Side chain changes in a minibinder against phage tail tube protein

The target is phage tail tube protein: MKNRIAGTCFISVDGDQLELAGKLTCSLDLSEKEGLAGLSGVAGYKETPRVPFIDIEVFVPKGFPMDKLSSADDMVVTAELANGMTGVLSQAWVAGAKELDAAEGKMNLKFEGKDGKWI

The starting minibinder is: SLPEEKRALRTTGELFGLAEDTDDVKVVASYYLLALKAKKDAEVEDPIIEESINFYIDKIKRRLIKVAN

Predicted complex (target, then binder):
Amino acid sequence: MKNRIAGTCFISVDGDQLELAGKLTCSLDLSEKEGLAGLSGVAGYKETPRVPFIDIEVFVPKGFPMDKLSSADDMVVTAELANGMTGVLSQAWVAGAKELDAAEGKMNLKFEGKDGKWI
Amino acid sequence: SLPEEKRALRTTGELFGLAEDTDDVKVVASYYLLALKAKKDAEVEDPIIEESINFYIDKIKRRLIKVAN
């Protein structure tokens, strides 16, 4: 069986597979560095904590776990990318409002969590 | 190997999904045991994978306790 080339991903939330309808974007870093420059050159950097996330557009079929996604804050979100990378977002929740596009049957979900790692 | 460990992670996630879909305590117990076996058989060494698998195993255990009551 061939691995798929970019644009196809496996997404799981607590073992429930979600069907991608559009882009997946993610950032699993727990901190970011910003360089500090002075008049005499680079002085160093500051490091700021940040919330890791996996942001996806999914199809919303019959039986979609709306209530779970609204209330749970300890989910495990796994994203297997077509290039073989796997991201894991732990102790996750859905950030912001969920807006269902009823005409297209799609929804954007931004999962945020306490920990994010690539494997 | 890393591919075997990644498969164990997917398997344990699927077992948790199945455990949530039933109230039969014997069936949930079997999924718990299968999740433990999947971890052992893959000889998981990667600490990130192990932590993630343990998170799923803990969720199945909590489900088992819930349906046993």
């Amino acid at each position: 069986m061939k691995n798929r080339i970019a644009g196809t991903c496996f997404i799981s939330v607590d073992g429930d597979q979600l069907e991608l309808a559009g882009k997946l974007t993610c950032s699993l870093d727990l901190s970011e560095k910003e360089g500090l420059a002075g008049l005499s050159g680079v002085a160093g950097y500051k490091e700021t904590p940040r919330v890791p996330f996996i942001d996806i557009e999914v199809f919303v079929p019959k039986g979609f776990p709306m209530d779970k996604l609204s209330s749970a804050d300890d989910m495990v979100v796994t994203a297997e990318l077509a290039n073989g990378m796997t991201g894991v977002l732990s102790q996750a929740w859905v950030a912001g409002a969920k807006e269902l596009d009823a005409a297209e049957g799609k929804m954007n979900l931004k999962f945020e969590g306490k920990d994010g790692k690539w494997i | 190997s890393l591919p075997e460990e990644k498969r164990a992670l997917r398997t344990t996630g699927e077992l948790f999904g199945l455990a949530e879909d039933t109230d039969d305590v014997k069936v949930v117990a079997s999924y718990y045991l299968l999740a433990l076996k999947a971890k052992k058989d893959a000889e998981v060494e990667d600490p990130i994978i192990e932590e993630s698998i343990n998170f799923y195993i803990d969720k199945i255990k909590r489900r088992l306790i819930k349906v046993a009551n």

All structures and binding effects described here are computed predictions, plausible but unmeasured.

The first design carries L9K in the binder's first helix, and predicted binding is reduced. A hydrophobic side chain becomes a charged one, but neither version can be placed reliably on the target, so contacts cannot explain the difference. The starting sequence remains the working design.

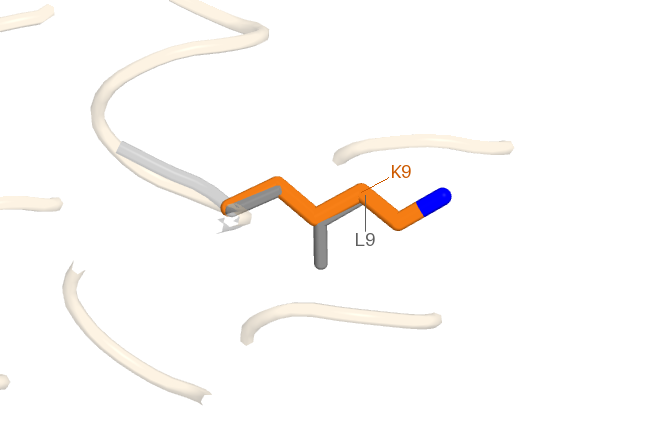
L9K is shown with the old binder laid onto the new pose, the old side chain gray and the new one orange; target residues, blue in close-ups, are too distant to appear here. These views use one predicted model apiece and draw its polar contacts as dashes; the text goes by what most predictions agree on, which may be fewer bonds.

Pairing E20K in helix 1 with I48F in helix 3 improves predicted binding. The binder now takes a well-defined position. Its K20 forms a salt bridge with target D16 and a hydrogen bond to the backbone of target D14, despite the target's like-charged K68 nearby. Its F48 lies against target V88, D115, G116, K117 and I119. A positive charge plausibly suits the acidic loop, and a broad ring the strand surface, but their contributions are not separated here. Both mutations enter the working design.

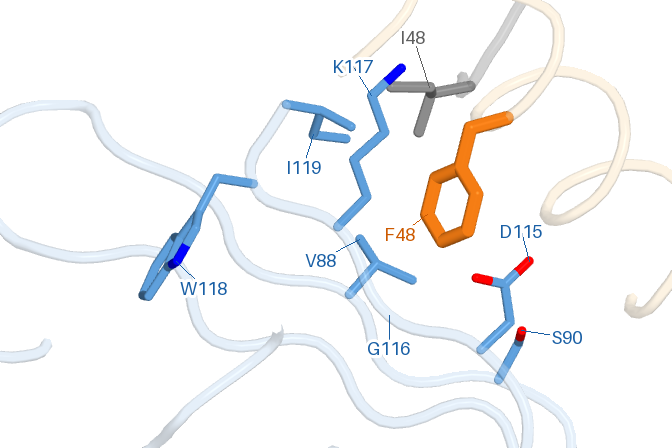
I48F is shown with target V88, S90 and D115 through I119.

With L9W and I49Y together, predicted binding is greatly reduced. Previously, binder L9 grazes target V88 and I119 while binder I49 rests on that same isoleucine; afterward, the complex has no dependable arrangement. The larger rings may crowd this spot, though either could be responsible.

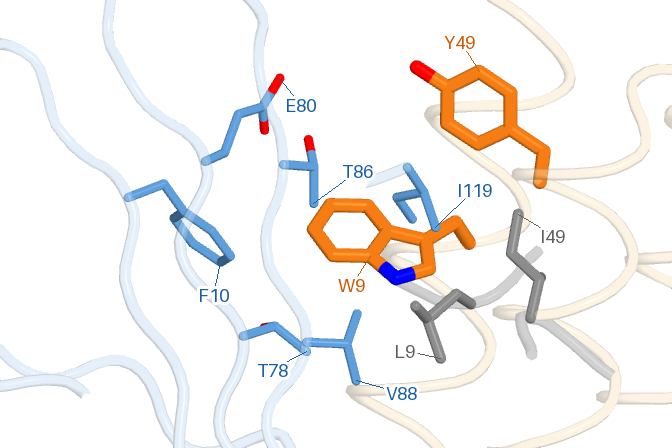
L9W and I49Y appear with target F10, T78, E80, T86, V88 and I119.

K20N reduces predicted binding. The lysine's links to target D14 and D16 give way to an uncertain placement of the whole binder. Asparagine can form hydrogen bonds but is shorter and neutral, which suggests that charge or reach matters here. The working design keeps K20.

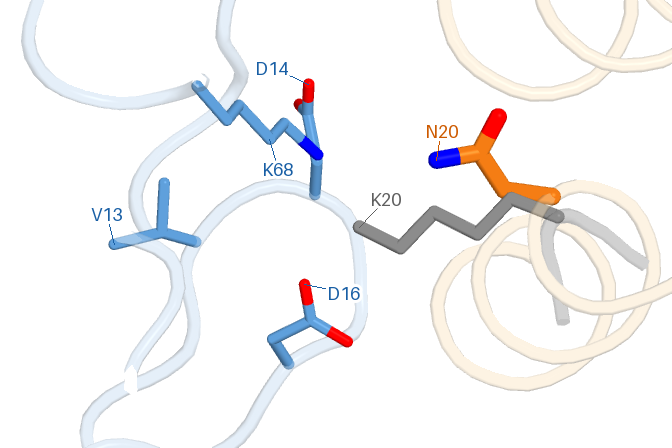
K20N is drawn beside target V13, D14, D16 and K68.

The helix 1 mutation K6H sharply reduces predicted binding. Binder K6 hydrogen bonds to the backbone of target G84 and I119 and also leans on I119, whereas the histidine design has no reliable binding geometry. A short, rigid ring probably cannot stand in for a flexible chain with an amino group at its tip.

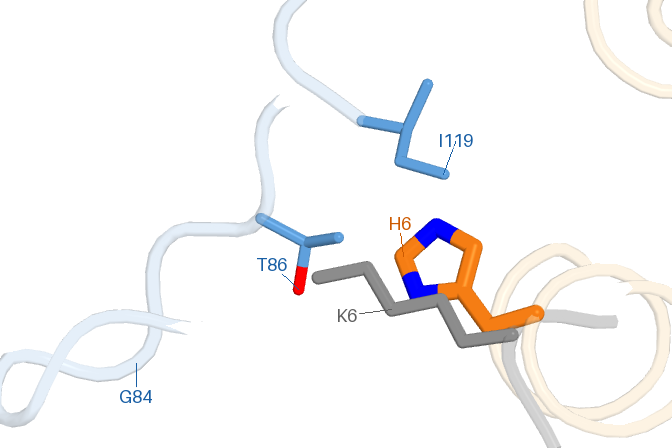
K6H is shown with target G84, T86 and I119.

Predicted binding is reduced by K20D. The aspartate only brushes target K68 and makes none of the lysine's bonds to target D14 and D16. Elsewhere, binder F48 loses contact with target I119, and binder Y56 loses its hydrogen bond to the backbone of target G15. As with asparagine, the likely cost is removing a long, positive side chain from beside an acidic loop.

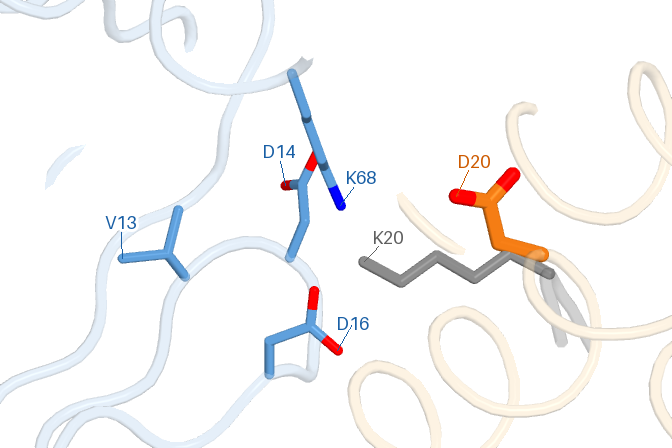
K20D appears alongside target V13, D14, D16 and K68.

The next design carries F55R in helix 3, and predicted binding is greatly improved. Phenylalanine sits against target S90 and Q91. Arginine packs against target V76 and Q91, hydrogen bonds to Q91 and forms a salt bridge with D74, so it seems better matched to this partly polar patch. Binder D46 also gains a salt bridge with target K117, and binder Y56 a hydrogen bond to the backbone of target V76, while binder K59 and R62 give up their bridges to target D74. R55 joins the working design.

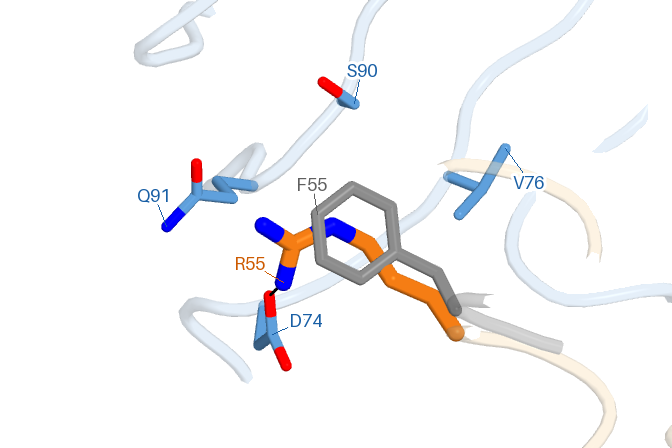
F55R is shown among target D74, V76, S90 and Q91.

S52V, about a helical turn away, improves predicted binding. Serine only skims target V76, V88 and S90, while valine nestles against V76 and V88. This hydrophobic fit apparently outweighs the loss of binder R55's contact with target V76 and of binder Y56's hydrogen bonds to the target backbone at G15 and V76. The working design now holds K20, F48, V52 and R55.

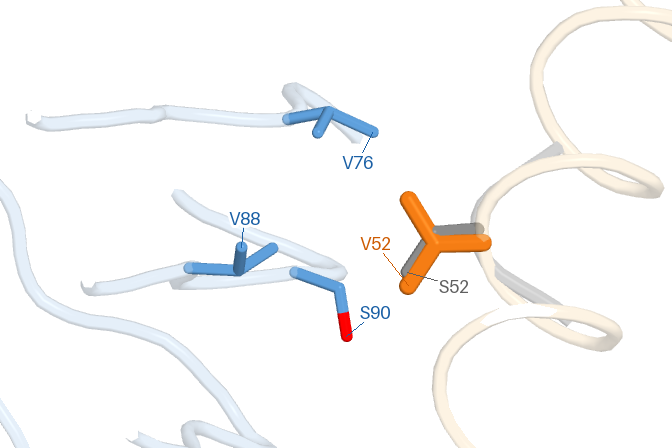
S52V is drawn with target V76, V88 and S90.

With K6L, predicted binding is reduced. Leucine packs against target T86 and I119, and binder L2 also reaches I119, but the lysine's hydrogen bonds to the target backbone disappear. Binder D21 also ends up near the like-charged target D16. Extra nonpolar contact seems a poor trade for the lysine's polar tip.

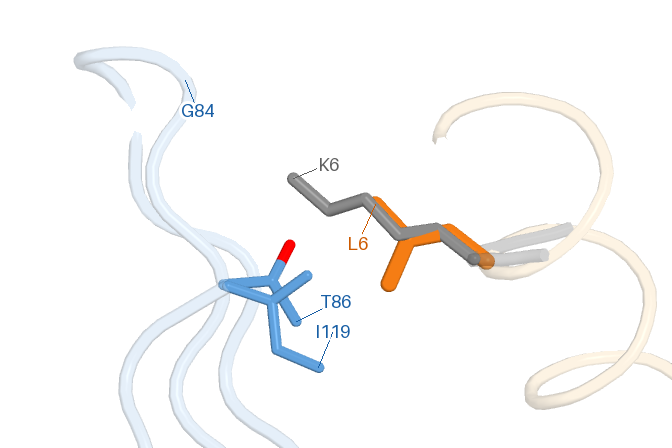
K6L appears with target G84, T86 and I119.

Combining F48Q and R55Q reduces predicted binding. In place of the ring's broad contact, binder Q48 merely grazes target K117, W118 and I119. Binder Q55 hydrogen bonds to target S90 but lacks the arginine's links to D74 and Q91. Binder V52 also loses its packing with target V76. New salt bridges, from binder D21 to target K68 and binder E51 to target K117, apparently fail to compensate. The loss cannot be assigned to either mutation alone.

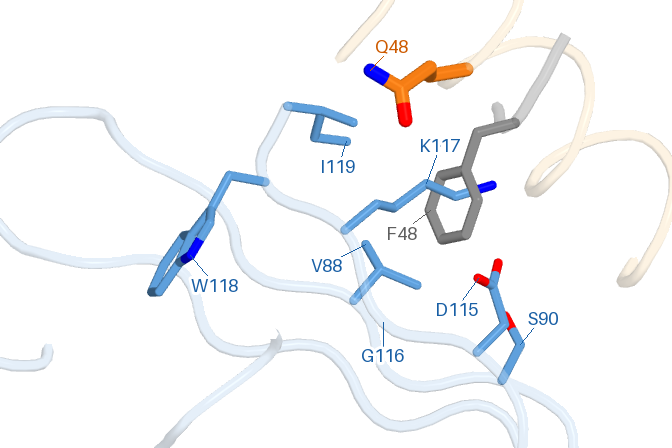
F48Q is shown with target V88, S90 and D115 through I119.

For R55D alone, predicted binding is reduced. The salt bridge with target D74 becomes a meeting of negative charges, and the contacts with target Q91 vanish. Binder F48 also loses its packing against target D115 and G116. Repulsion and lost bonds are the likely causes, and the working design retains R55.

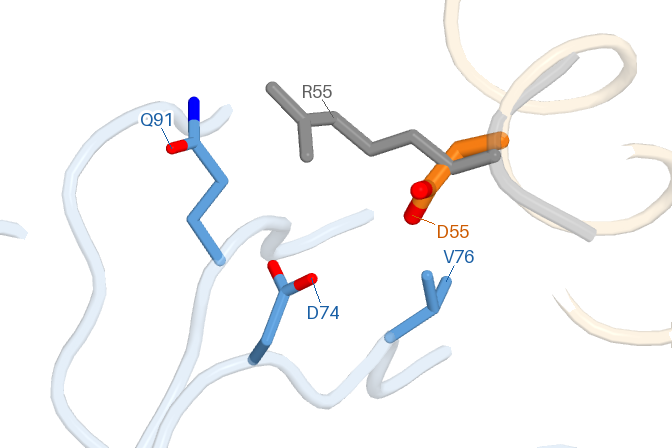
R55D is drawn beside target D74, V76 and Q91.

A design with both K6S and F16R in helix 1 shows reduced predicted binding. Serine keeps only a faint contact with target I119, without the lysine's hydrogen bonds. Binder F16 rests on target D14, whereas arginine sits near the positive target K68. Among other shifts, binder R62 replaces R55 as a salt bridge partner of target D74. Either mutation could account for the outcome.

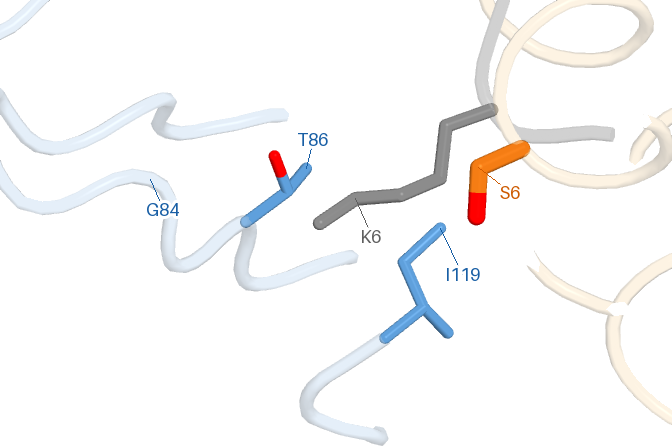
K6S is shown alongside target G84, T86 and I119.

Predicted binding is greatly reduced when G13T accompanies F48L. In helix 1, threonine, like glycine, makes only glancing contact around target G15. Leucine still meets target K117 and I119 but no longer covers V88, D115 and G116. Binder K6, K20 and V52 lose contacts too. A smaller footprint at position 48 may matter, as may added bulk at position 13; this design cannot distinguish them.

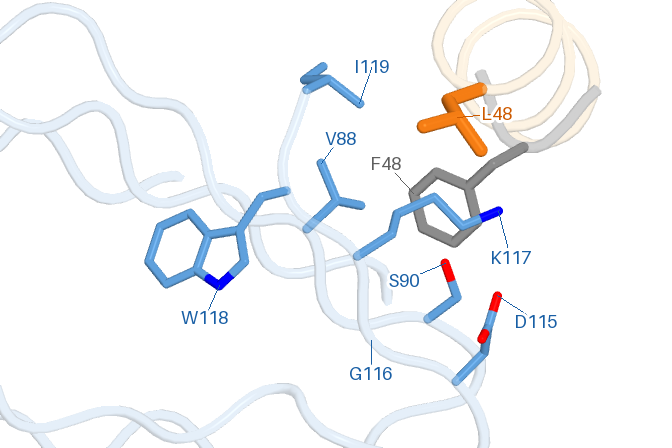
F48L appears with target V88, S90 and D115 through I119.

L9D reduces predicted binding. Both side chains lie just within reach of target V88 and I119, and the aspartate also grazes T78. Binder K6, however, loses its hydrogen bond to the backbone of target G84. Taken with L9K, this suggests that a charge of either sign is unwelcome beside these hydrophobic target residues.

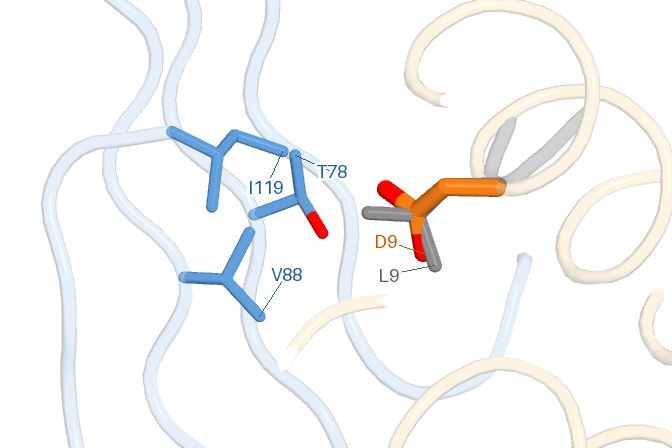
L9D is drawn with target T78, V88 and I119.

With F16E, predicted binding is strongly reduced. A ring resting on target D14 becomes a negative charge beside that aspartate, and binder Y56 loses its own packing there. Repulsion probably compounds the loss of aromatic contact, and F16 stays in the working design.

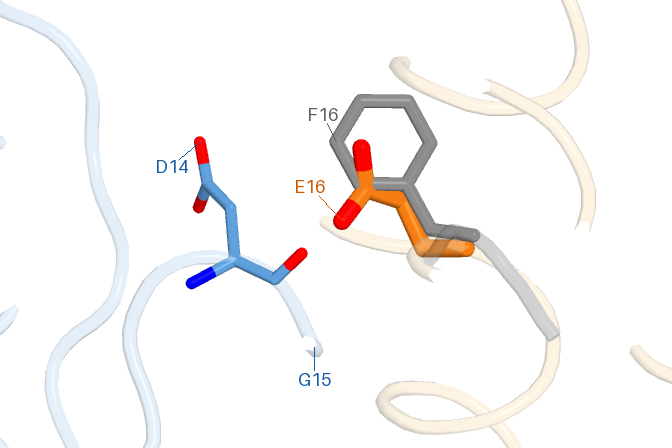
F16E is shown beside target D14 and G15.

Together, G13Q and K59Y greatly reduce predicted binding. In the working design, G13 lies lightly against target D14 and G15, while K59 in helix 3 forms salt bridges with target D14 and D74 and hydrogen bonds to the D74 backbone. The mutated binder cannot be placed with confidence. Tyrosine removes the bridging charge and glutamine may crowd the target loop, but neither effect is isolated.

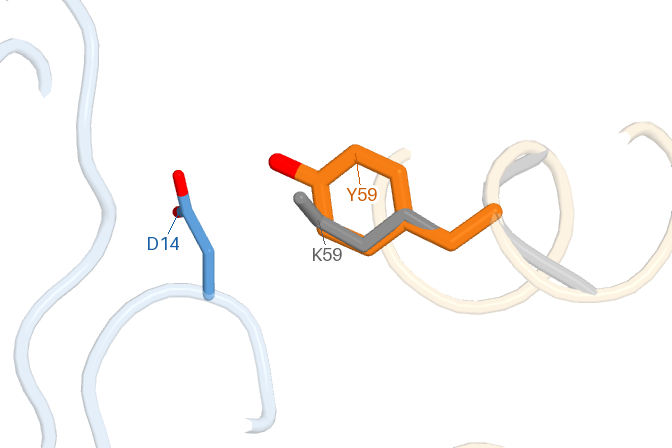
K59Y is shown with target D14, with the old binder laid onto the new pose.

The best design overall carries E20K, I48F, S52V and F55R, with a confidently modelled interface and greatly improved predicted binding over the start: SLPEEKRALRTTGELFGLAKDTDDVKVVASYYLLALKAKKDAEVEDPFIEEVINRYIDKIKRRLIKVAN

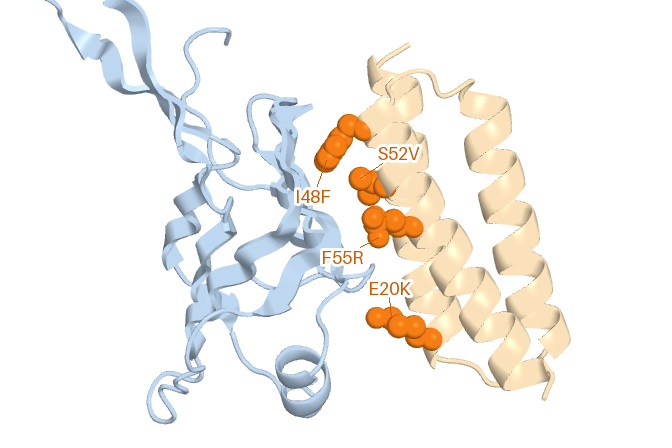
The whole final complex is shown with the target pale blue, the binder pale orange and the side chains that differ from the start as orange spheres.

The predictions favor a binder that covers the target's strands with hydrophobic side chains and meets its acidic loops with positive ones. On the strands, that means a small nonpolar valine at binder position 52 against target V76 and V88, with binder I49 on target I119. Binder F48 spreads across target V88, D115, G116, K117 and I119, although its ring is only ever changed alongside another mutation. At the loops, the favored residues are lysine at position 20 for target D14 and D16, arginine at 55 for target D74 and nearby Q91, and phenylalanine at 16 against target D14. Lysine at 6 supplies hydrogen bonds to the target backbone.

The modelled interface also pairs binder K59 with target D14 and D74, binder Y56 with target D14 and V76, binder R10 with target F10 and E80, and binder D46 with target K117, though none of these is varied alone. The predictions argue against acidic residues at binder positions 16, 20 and 55, a charge at 9, and replacing the long basic side chains at 6 and 20. More tentatively, since the evidence comes from paired mutations, they disfavor extra bulk at 9, 13 and 49 and a smaller side chain at 48.